The binder, an antibody Fv, covers a patch of strands and neighbouring loops on a bacterial DUF1214 domain-containing protein, where aromatic side chains surround an arginine. All structures and changes in binding here come from computer prediction, with nothing measured in a lab.

Target sequence: MNVVPEDNDGNTPYTLTIAEKVPVDGFTSITVYNSKGYLEKNSLDAYSINNVTAQKNQDGTVTIHFGGDPSNSNYLPITPGWNYIVRMYQPKKELLEGSWKFPDSKAVK

Starting design: VH: EVQLLESGPGLVKPSQTLSLTCTVSGGSISNNNIEWSWIRQHPGKGLEWIGYIFYIGITGYNPSLKSRVAMSVDTSKNQFSLTLSSVTAADTAVYYCARAREGSFAFGIWGQGTLVTVSS VL: DIQMTQSPSSLSASVGDRVTIACRASQSVVFRLNWYQQKPGKAPKLLIYAASNLESGVPSRFSGSGSGTDFTLTISSVRPEDFATYFCQQSLDFPYTFGQGTKVDIK

Backbone model:
Amino acid sequence: MNVVPEDNDGNTPYTLTIAEKVPVDGFTSITVYNSKGYLEKNSLDAYSINNVTAQKNQDGTVTIHFGGDPSNSNYLPITPGWNYIVRMYQPKKELLEGSWKFPDSKAVK
Amino acid sequence: EVQLLESGPGLVKPSQTLSLTCTVSGGSISNNNIEWSWIRQHPGKGLEWIGYIFYIGITGYNPSLKSRVAMSVDTSKNQFSLTLSSVTAADTAVYYCARAREGSFAFGIWGQGTLVTVSS
Amino acid sequence: DIQMTQSPSSLSASVGDRVTIACRASQSVVFRLNWYQQKPGKAPKLLIYAASNLESGVPSRFSGSGSGTDFTLTISSVRPEDFATYFCQQSLDFPYTFGQGTKVDIK
């Protein structure tokens, strides 16, 4: 699943909050790409977050921070024209049939 | 330099289980960003992806084979393995292990391949 | 499953010719398209990843282009070592799928 945020100018931060129970038997990963579809090199070597190894919120959800304050947990740098791909490993029936929908990311204004 | 080498019997009888092991050298199998895969090539035909495994044991299989295939990892031996049950002559192929890095999802490293023949 | 269709199935070329190979996906794979070269008795070798990115150590006469459903591998000036079979492969969605291959022979 490829997602192109509406305000992907590289200066507008986004957050994505993933529920504790994504309907997968494996895991979900999020990878950020530049406008050309490449991994953009950065000093943090931060390109992907998965919901198994990520820092969890108190309620068991995971929040990924695209851009903004690099000190935030689960931070991924962004660049002008950025996008991300969601990979869901071992998806369950609810996801395959569309009765459960992967959450949208939200701009931080 | 990371290298992959397939090993296992080259001849398997119909209805039996095909069993192959990929040995990883020059690097560690224990990497969250790597999909370890098996891919096969039938004589005179194209390539068919069999499945992936992550070193933590998470797998995904081609739906065409999923009822007959299992993959496993042994991190202490730096190896991952394939079993394919109830084989027929249609399973005769060259079997490759291959490595794809998350992000690019391209198979940049392949084993040399091993021919498995299913014949009575 | 995303079906990958290559054209032509085979072609003949002389050394120095420009060779183009097409790959079409049954649905959009965005940029998640890879190209491999395979010589007889050898494993496939990655040439191009993410449609247009040249793998390290691959000669600059190889190039890839396209996005969505239509992709092209180009060899600008074919050399003797380029006579091989070429495969495209999508890596957007499982199962990963390969094109049927294009054999490039010497004329």

Numbering runs sequentially along each chain. Binder residues are marked HC (heavy chain) or LC (light chain), and unmarked residues belong to the target.

In the first trial, does HC F105W + LC Y96E sacrifice predicted binding strength? HC F105, in CDR-H3, rests against target R87, while LC Y96, in CDR-L3, hydrogen-bonds to it. No, predicted strength is roughly preserved, and the starting design stays. The tryptophan keeps the packing and adds a hydrogen bond to Y33, whereas the glutamate only grazes R87. Gain and loss may cancel.

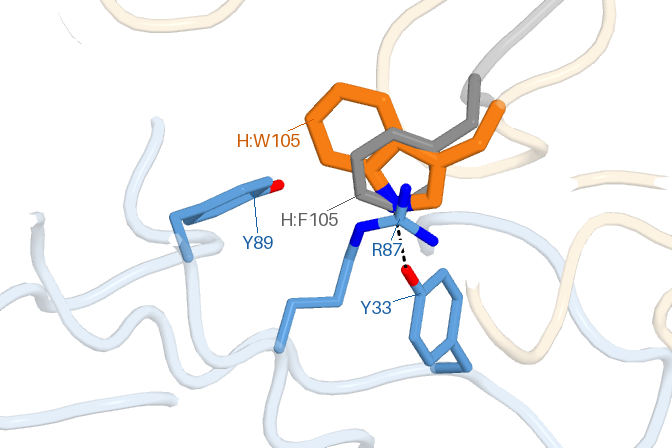
HC F105W near target Y33, R87 and Y89, with the old side chain gray, the new one orange and target residues blue. In every panel, a dashed line is a polar contact in that particular model; a bond that most other predictions lack is treated as absent in the text.

Is predicted binding gained or reduced with HC I58Q + HC E102V + LC R32M? HC I58 lies against G26, F27 and Q90, and HC E102 hydrogen-bonds to S29 and Y89. LC R32 touches Y33 and I85 and bonds to the G37 backbone. Binding is predicted to fall. No reliable complex emerges, so lost hydrophobic packing and lost hydrogen bonds both remain possible causes.

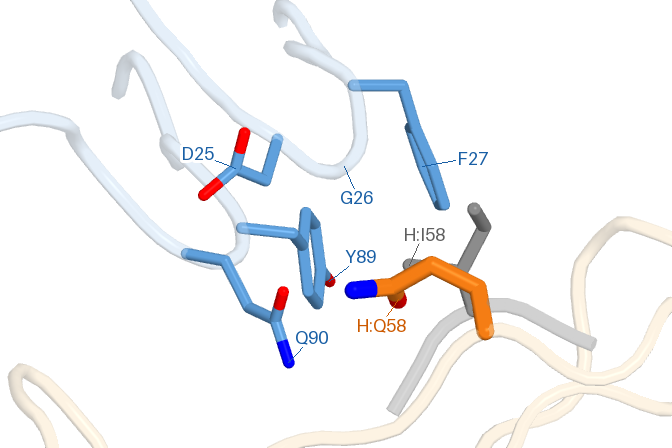
HC I58Q near target G26, F27 and Q90.

Weaker or stronger in prediction: the binder with HC F54A + HC T59L + LC Y96D? In CDR-H2, HC F54 contacts F27 and Y89, and HC T59 hydrogen-bonds to Q90. LC Y96 bonds to R87. Much weaker, as modelled. The binder's placement is uncertain, but alanine probably cannot replace a ring nestled against target aromatics.

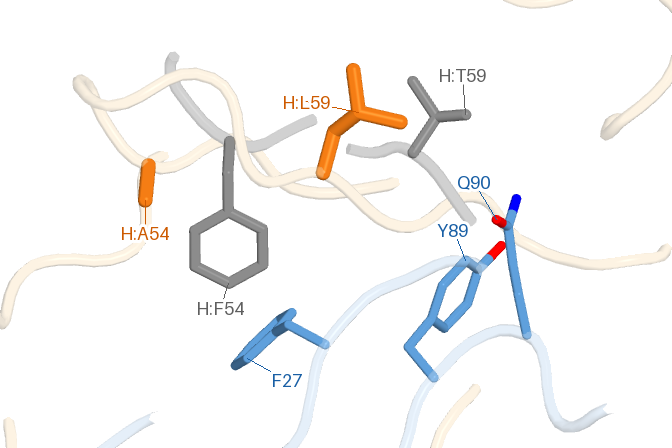
HC F54A + HC T59L near target F27, Y89 and Q90.

Where does HC F54W + HC F105I stand in predicted binding relative to the best design so far? The original phenylalanines meet F27 and Y89 (HC F54) and R87 (HC F105). It is predicted to fall far behind, and no dependable arrangement is found. Tryptophan may crowd its site, or isoleucine may lack the flat face that suits arginine.

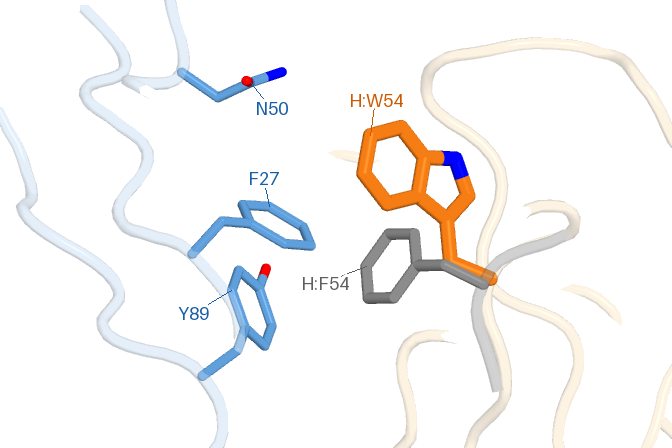
HC F54W, laid onto the earlier design's pose, near target F27, N50 and Y89.

Is LC R32Y + LC F94M predicted to be beneficial, detrimental or neutral? LC R32, in CDR-L1, reaches Y33, G37 and I85, while LC F94 leans on R87 and Y89. Strongly detrimental, by prediction. With no trustworthy pose, the cause is unclear, though a rigid ring may fit poorly where a flexible arginine lay.

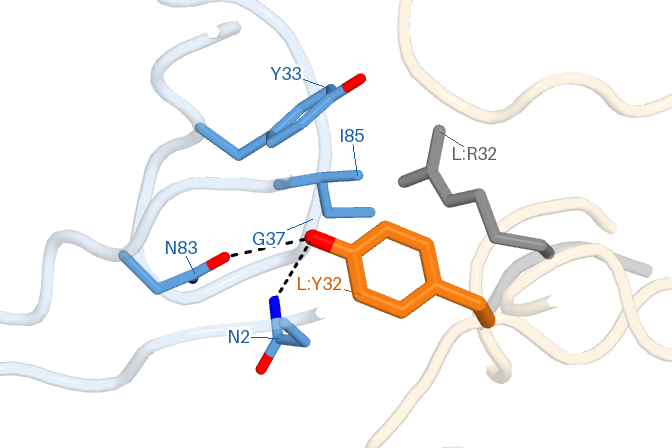
LC R32Y near target Y33, G37 and I85.

Does HC F105L + LC Y96T sacrifice predicted strength? Both original rings engage R87, by packing and hydrogen bonding respectively. Yes, a great deal of predicted strength goes, and the binder finds no convincing position. The first trial tolerates losing LC Y96 with an aromatic at HC 105, so losing both rings may be the trouble.

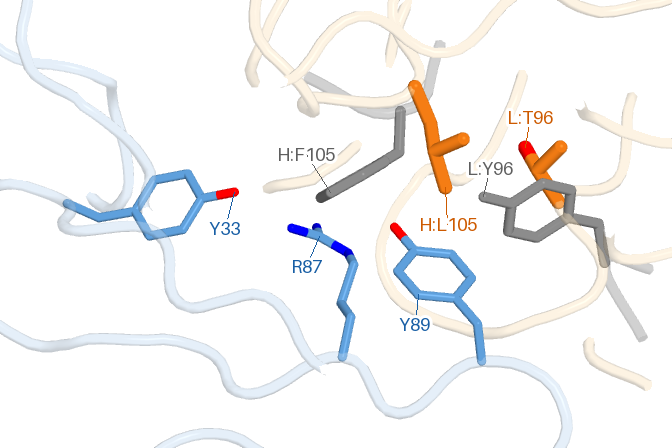
HC F105L + LC Y96T near target Y33, R87 and Y89.

Is modelled binding gained or reduced with HC Y52M + HC F105N? HC Y52 sits against Y89, and HC F105 against R87. Modelled binding is reduced. The new contacts cannot be read reliably, but both mutations remove a ring from the centre of the site, which plausibly costs packing.

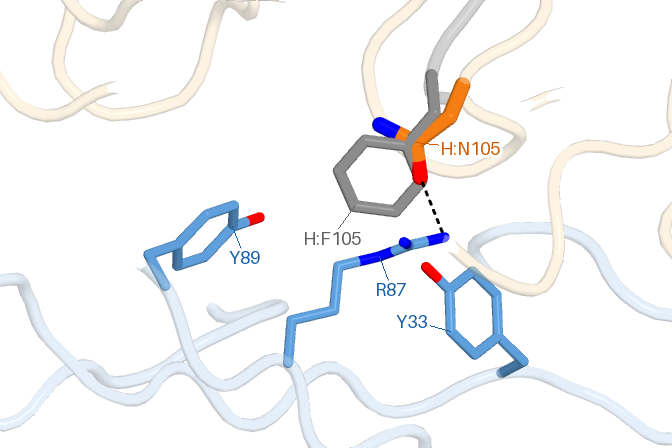
HC F105N near target Y33, R87 and Y89.

Is the binder expected to be weaker or stronger with HC T59S + LC F94S? HC T59 bonds to Q90, partly through backbone, and LC F94 covers R87 and Y89. Neither: expected binding is about the same, and the starting design is retained. HC S59 keeps the backbone bond, but LC S94 loses touch with the target. R87 loses its salt bridge to HC E35 and its bonds to LC S91 and LC Y96, and sits near the like-charged LC R32. These contacts do not explain the unchanged outcome.

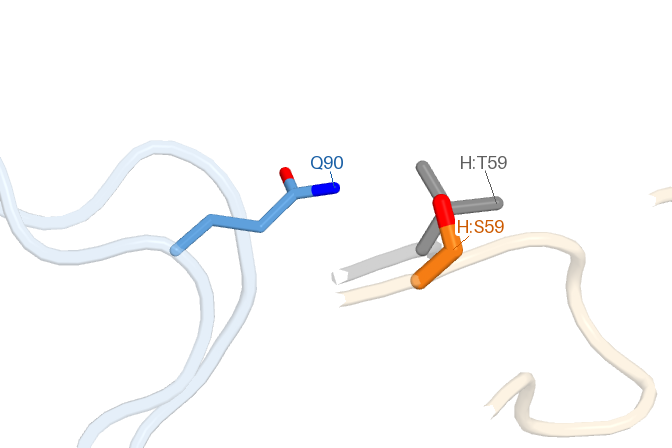
HC T59S beside target Q90.

Where does the prediction place HC G103S + HC F105L + LC A50Y against the best design so far? HC G103 makes a backbone hydrogen bond to Y33, HC F105 meets R87, and LC A50 just brushes G37. Far behind in predicted binding, with no credible pose. Added bulk at either small residue could obstruct the fit, and the ring beside R87 is gone again.

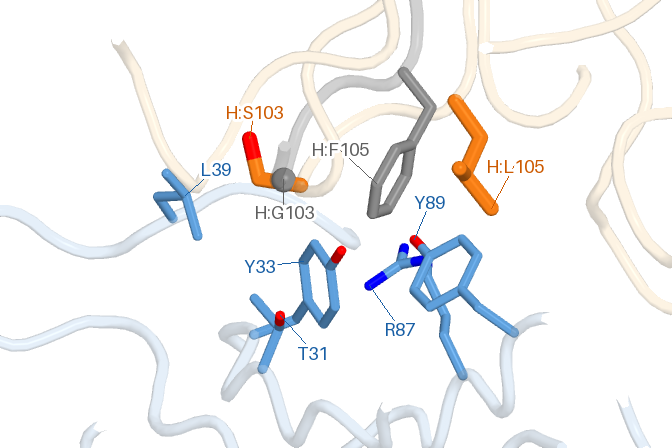
HC G103S + HC F105L near target Y33, R87 and Y89.

Which label fits the predicted effect of HC F105Y + LC R32Q: beneficial, detrimental or neutral? HC F105 lies on R87, and LC R32 contacts Y33, G37 and I85. The predicted effect is strongly beneficial, and both mutations are carried forward. Tyrosine still packs against R87, and glutamine against I85. HC E102 gains contact with L39 and LC F31 with K36, while HC T59 keeps only its backbone bond to Q90. Keeping a ring while removing a positive charge near R87 may help, though the mutations' effects cannot be separated.

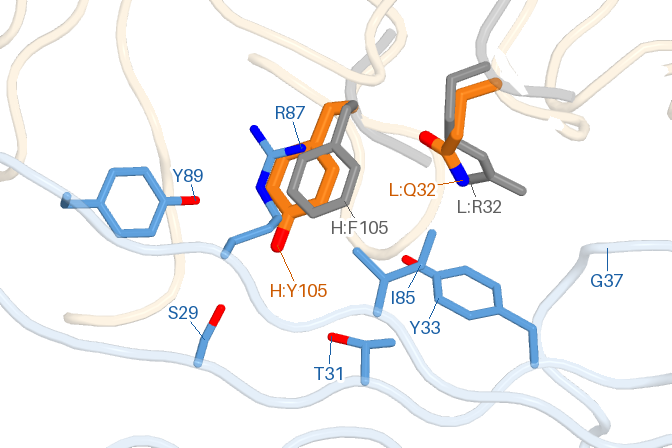
HC F105Y + LC R32Q near target Y33, I85 and R87.

Does HC I58L + HC T59Y + LC Q32W cost predicted strength? HC I58 covers G26, F27 and Q90, HC T59 bonds to Q90, and LC Q32 touches I85. Yes, the predicted loss is large. The complex is too uncertain to interpret, although the two new rings may simply need more room than is available.

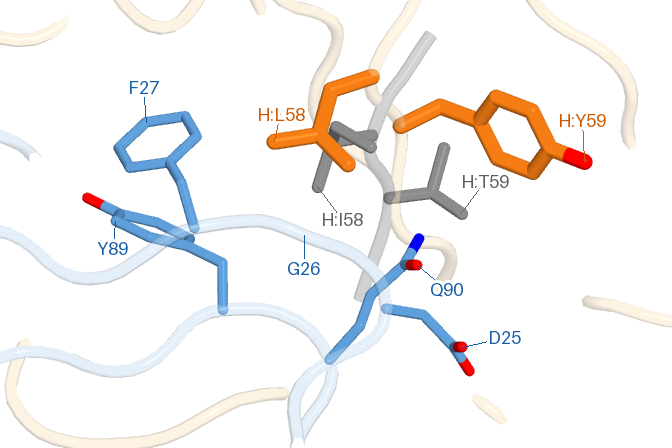
HC I58L + HC T59Y near target G26, F27 and Q90.

Is computed binding gained or reduced with HC E35S + HC Y105L + LC F31Y? HC E35 forms a salt bridge with R87 and a hydrogen bond with Y89. HC Y105 rests on R87, and LC F31 on K36 and G37. Computed binding is greatly reduced. The leucine and tyrosine keep their predecessors' partners, but the serine makes no lasting contact. HC N32 picks up T53, while HC E102 leaves L39, and LC S91 and LC Y96 release R87. Stripping the arginine of both a countercharge and a ring is a likely cause.

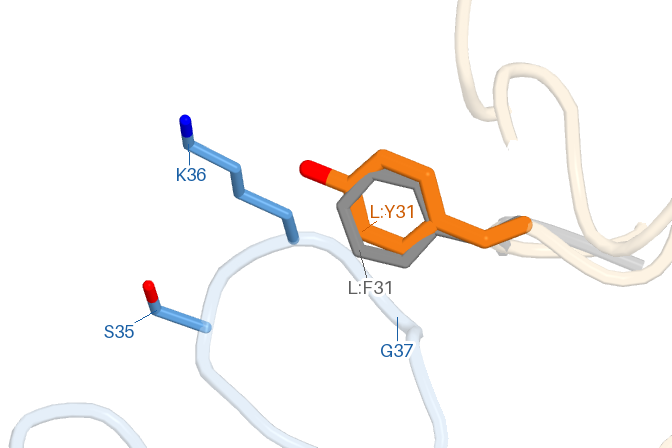
LC F31Y near target S35, K36 and G37.

Weaker or stronger in prediction: the binder with HC S30R + LC Y49N? Neither HC S30, in CDR-H1, nor the framework residue LC Y49 touches the target consistently. Stronger, as predicted, and the pair joins the best design so far. The replacements make no lasting contact either, but LC A50 now packs against Y38 and LC S52 hydrogen-bonds to it. The effect looks indirect, perhaps because a smaller neighbour lets CDR-L2 settle closer.

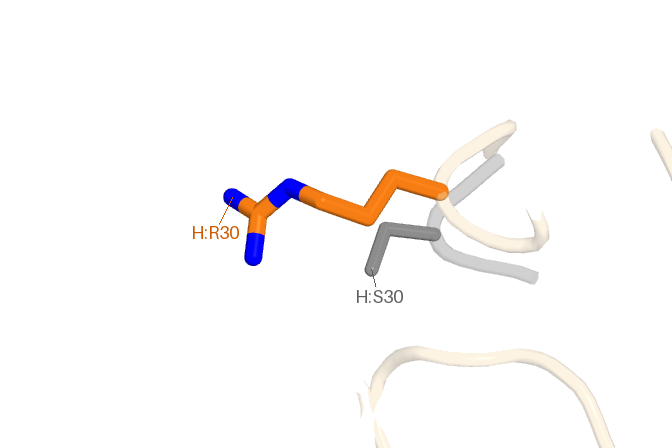
HC S30R, with no target residue close enough to draw.

How does HC Y52M + HC F54N + LC L92F compare with the best design so far in predicted binding? HC Y52 contacts Y89, HC F54 contacts F27 and Y89, and LC L92 touches I85. It trails far behind in the prediction. The phenylalanine adds M1 and N2, and LC Q32 reaches Y33 and R87. However, the methionine shifts to F27, the asparagine merely skims V52, and both the HC E35 salt bridge and the CDR-H2 hold on Q90 disappear. Losing the heavy-chain rings probably outweighs the light-chain gains.

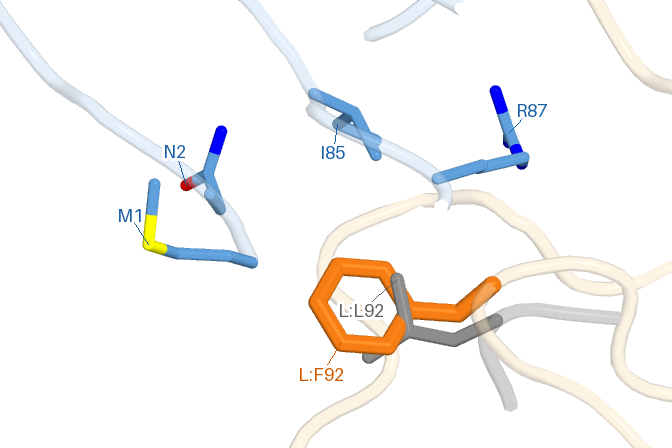
LC L92F near target M1, N2 and I85.

Is HC R101Q + HC E102F + LC L92Y beneficial, detrimental or neutral for predicted binding? HC R101 has no regular target partner, HC E102 touches L39, and LC L92 touches I85. The prediction is beneficial, and all three mutations are kept. HC Q101 stays off the target, while HC F102 spreads across T31, L39 and S48. LC Y92 packs against N2 and I85 and bonds to the N2 backbone, and LC Q32 gains a hydrogen bond to Y33. The rings likely help by covering more uncharged surface, though neither is tested alone.

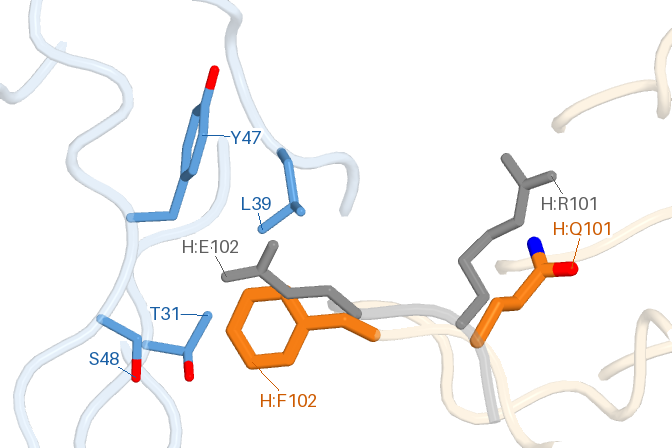
HC R101Q + HC E102F near target T31, L39 and S48.

Does LC V30N + LC Q32W sacrifice predicted strength? LC V30 rests on N2, while LC Q32 bonds to Y33 and touches I85. Yes, predicted strength drops sharply. The asparagine hydrogen-bonds to N2, and the tryptophan packs against N2, Y33 and I85, but its predecessor's bond to Y33 is gone. So are the bonds from LC S91 to R87 and LC Y92 to N2, suggesting that the bulk displaces CDR-L3.

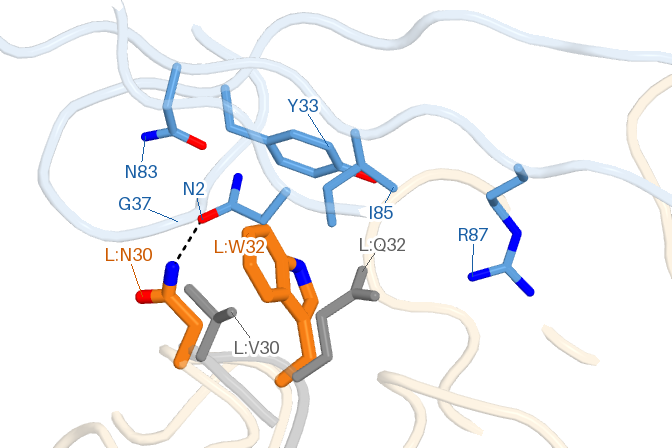
LC V30N + LC Q32W near target N2, Y33, I85 and R87.

The best design overall carries HC S30R + HC R101Q + HC E102F + HC F105Y + LC R32Q + LC Y49N + LC L92Y. It is predicted to bind far better than the starting design, with a confidently modelled interface.

Final design: VH: EVQLLESGPGLVKPSQTLSLTCTVSGGSIRNNNIEWSWIRQHPGKGLEWIGYIFYIGITGYNPSLKSRVAMSVDTSKNQFSLTLSSVTAADTAVYYCARAQFGSYAFGIWGQGTLVTVSS VL: DIQMTQSPSSLSASVGDRVTIACRASQSVVFQLNWYQQKPGKAPKLLINAASNLESGVPSRFSGSGSGTDFTLTISSVRPEDFATYFCQQSYDFPYTFGQGTKVDIK

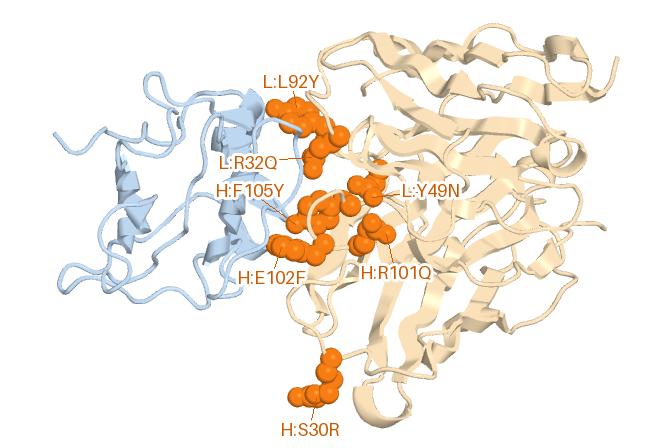
The final complex, with the target pale blue, the binder pale orange and side chains that differ from the start as orange spheres.

The predictions favor an interface centred on target R87 and Y89, with an aromatic at HC 105, an acid at HC 35, and hydrogen bonds from LC S91 and LC Y96, though individual polar contacts can sometimes be spared. Around F27, Y89 and Q90, they favor keeping the HC Y52 and HC F54 rings and the hydrophobic HC I58, with a small hydroxyl-bearing residue at HC 59.

Elsewhere, the favored design puts phenylalanine at HC 102 against L39, tyrosine at LC 92 against N2 and I85, and neutral, polar glutamine at LC 32 beside Y33. It also brings CDR-L2 against Y38. Since every trial combines mutations, these preferences are inferences. On that basis, the predictions argue against a non-aromatic residue at HC 105, a bulky ring at LC 32, and replacing HC F54 with anything much smaller or larger.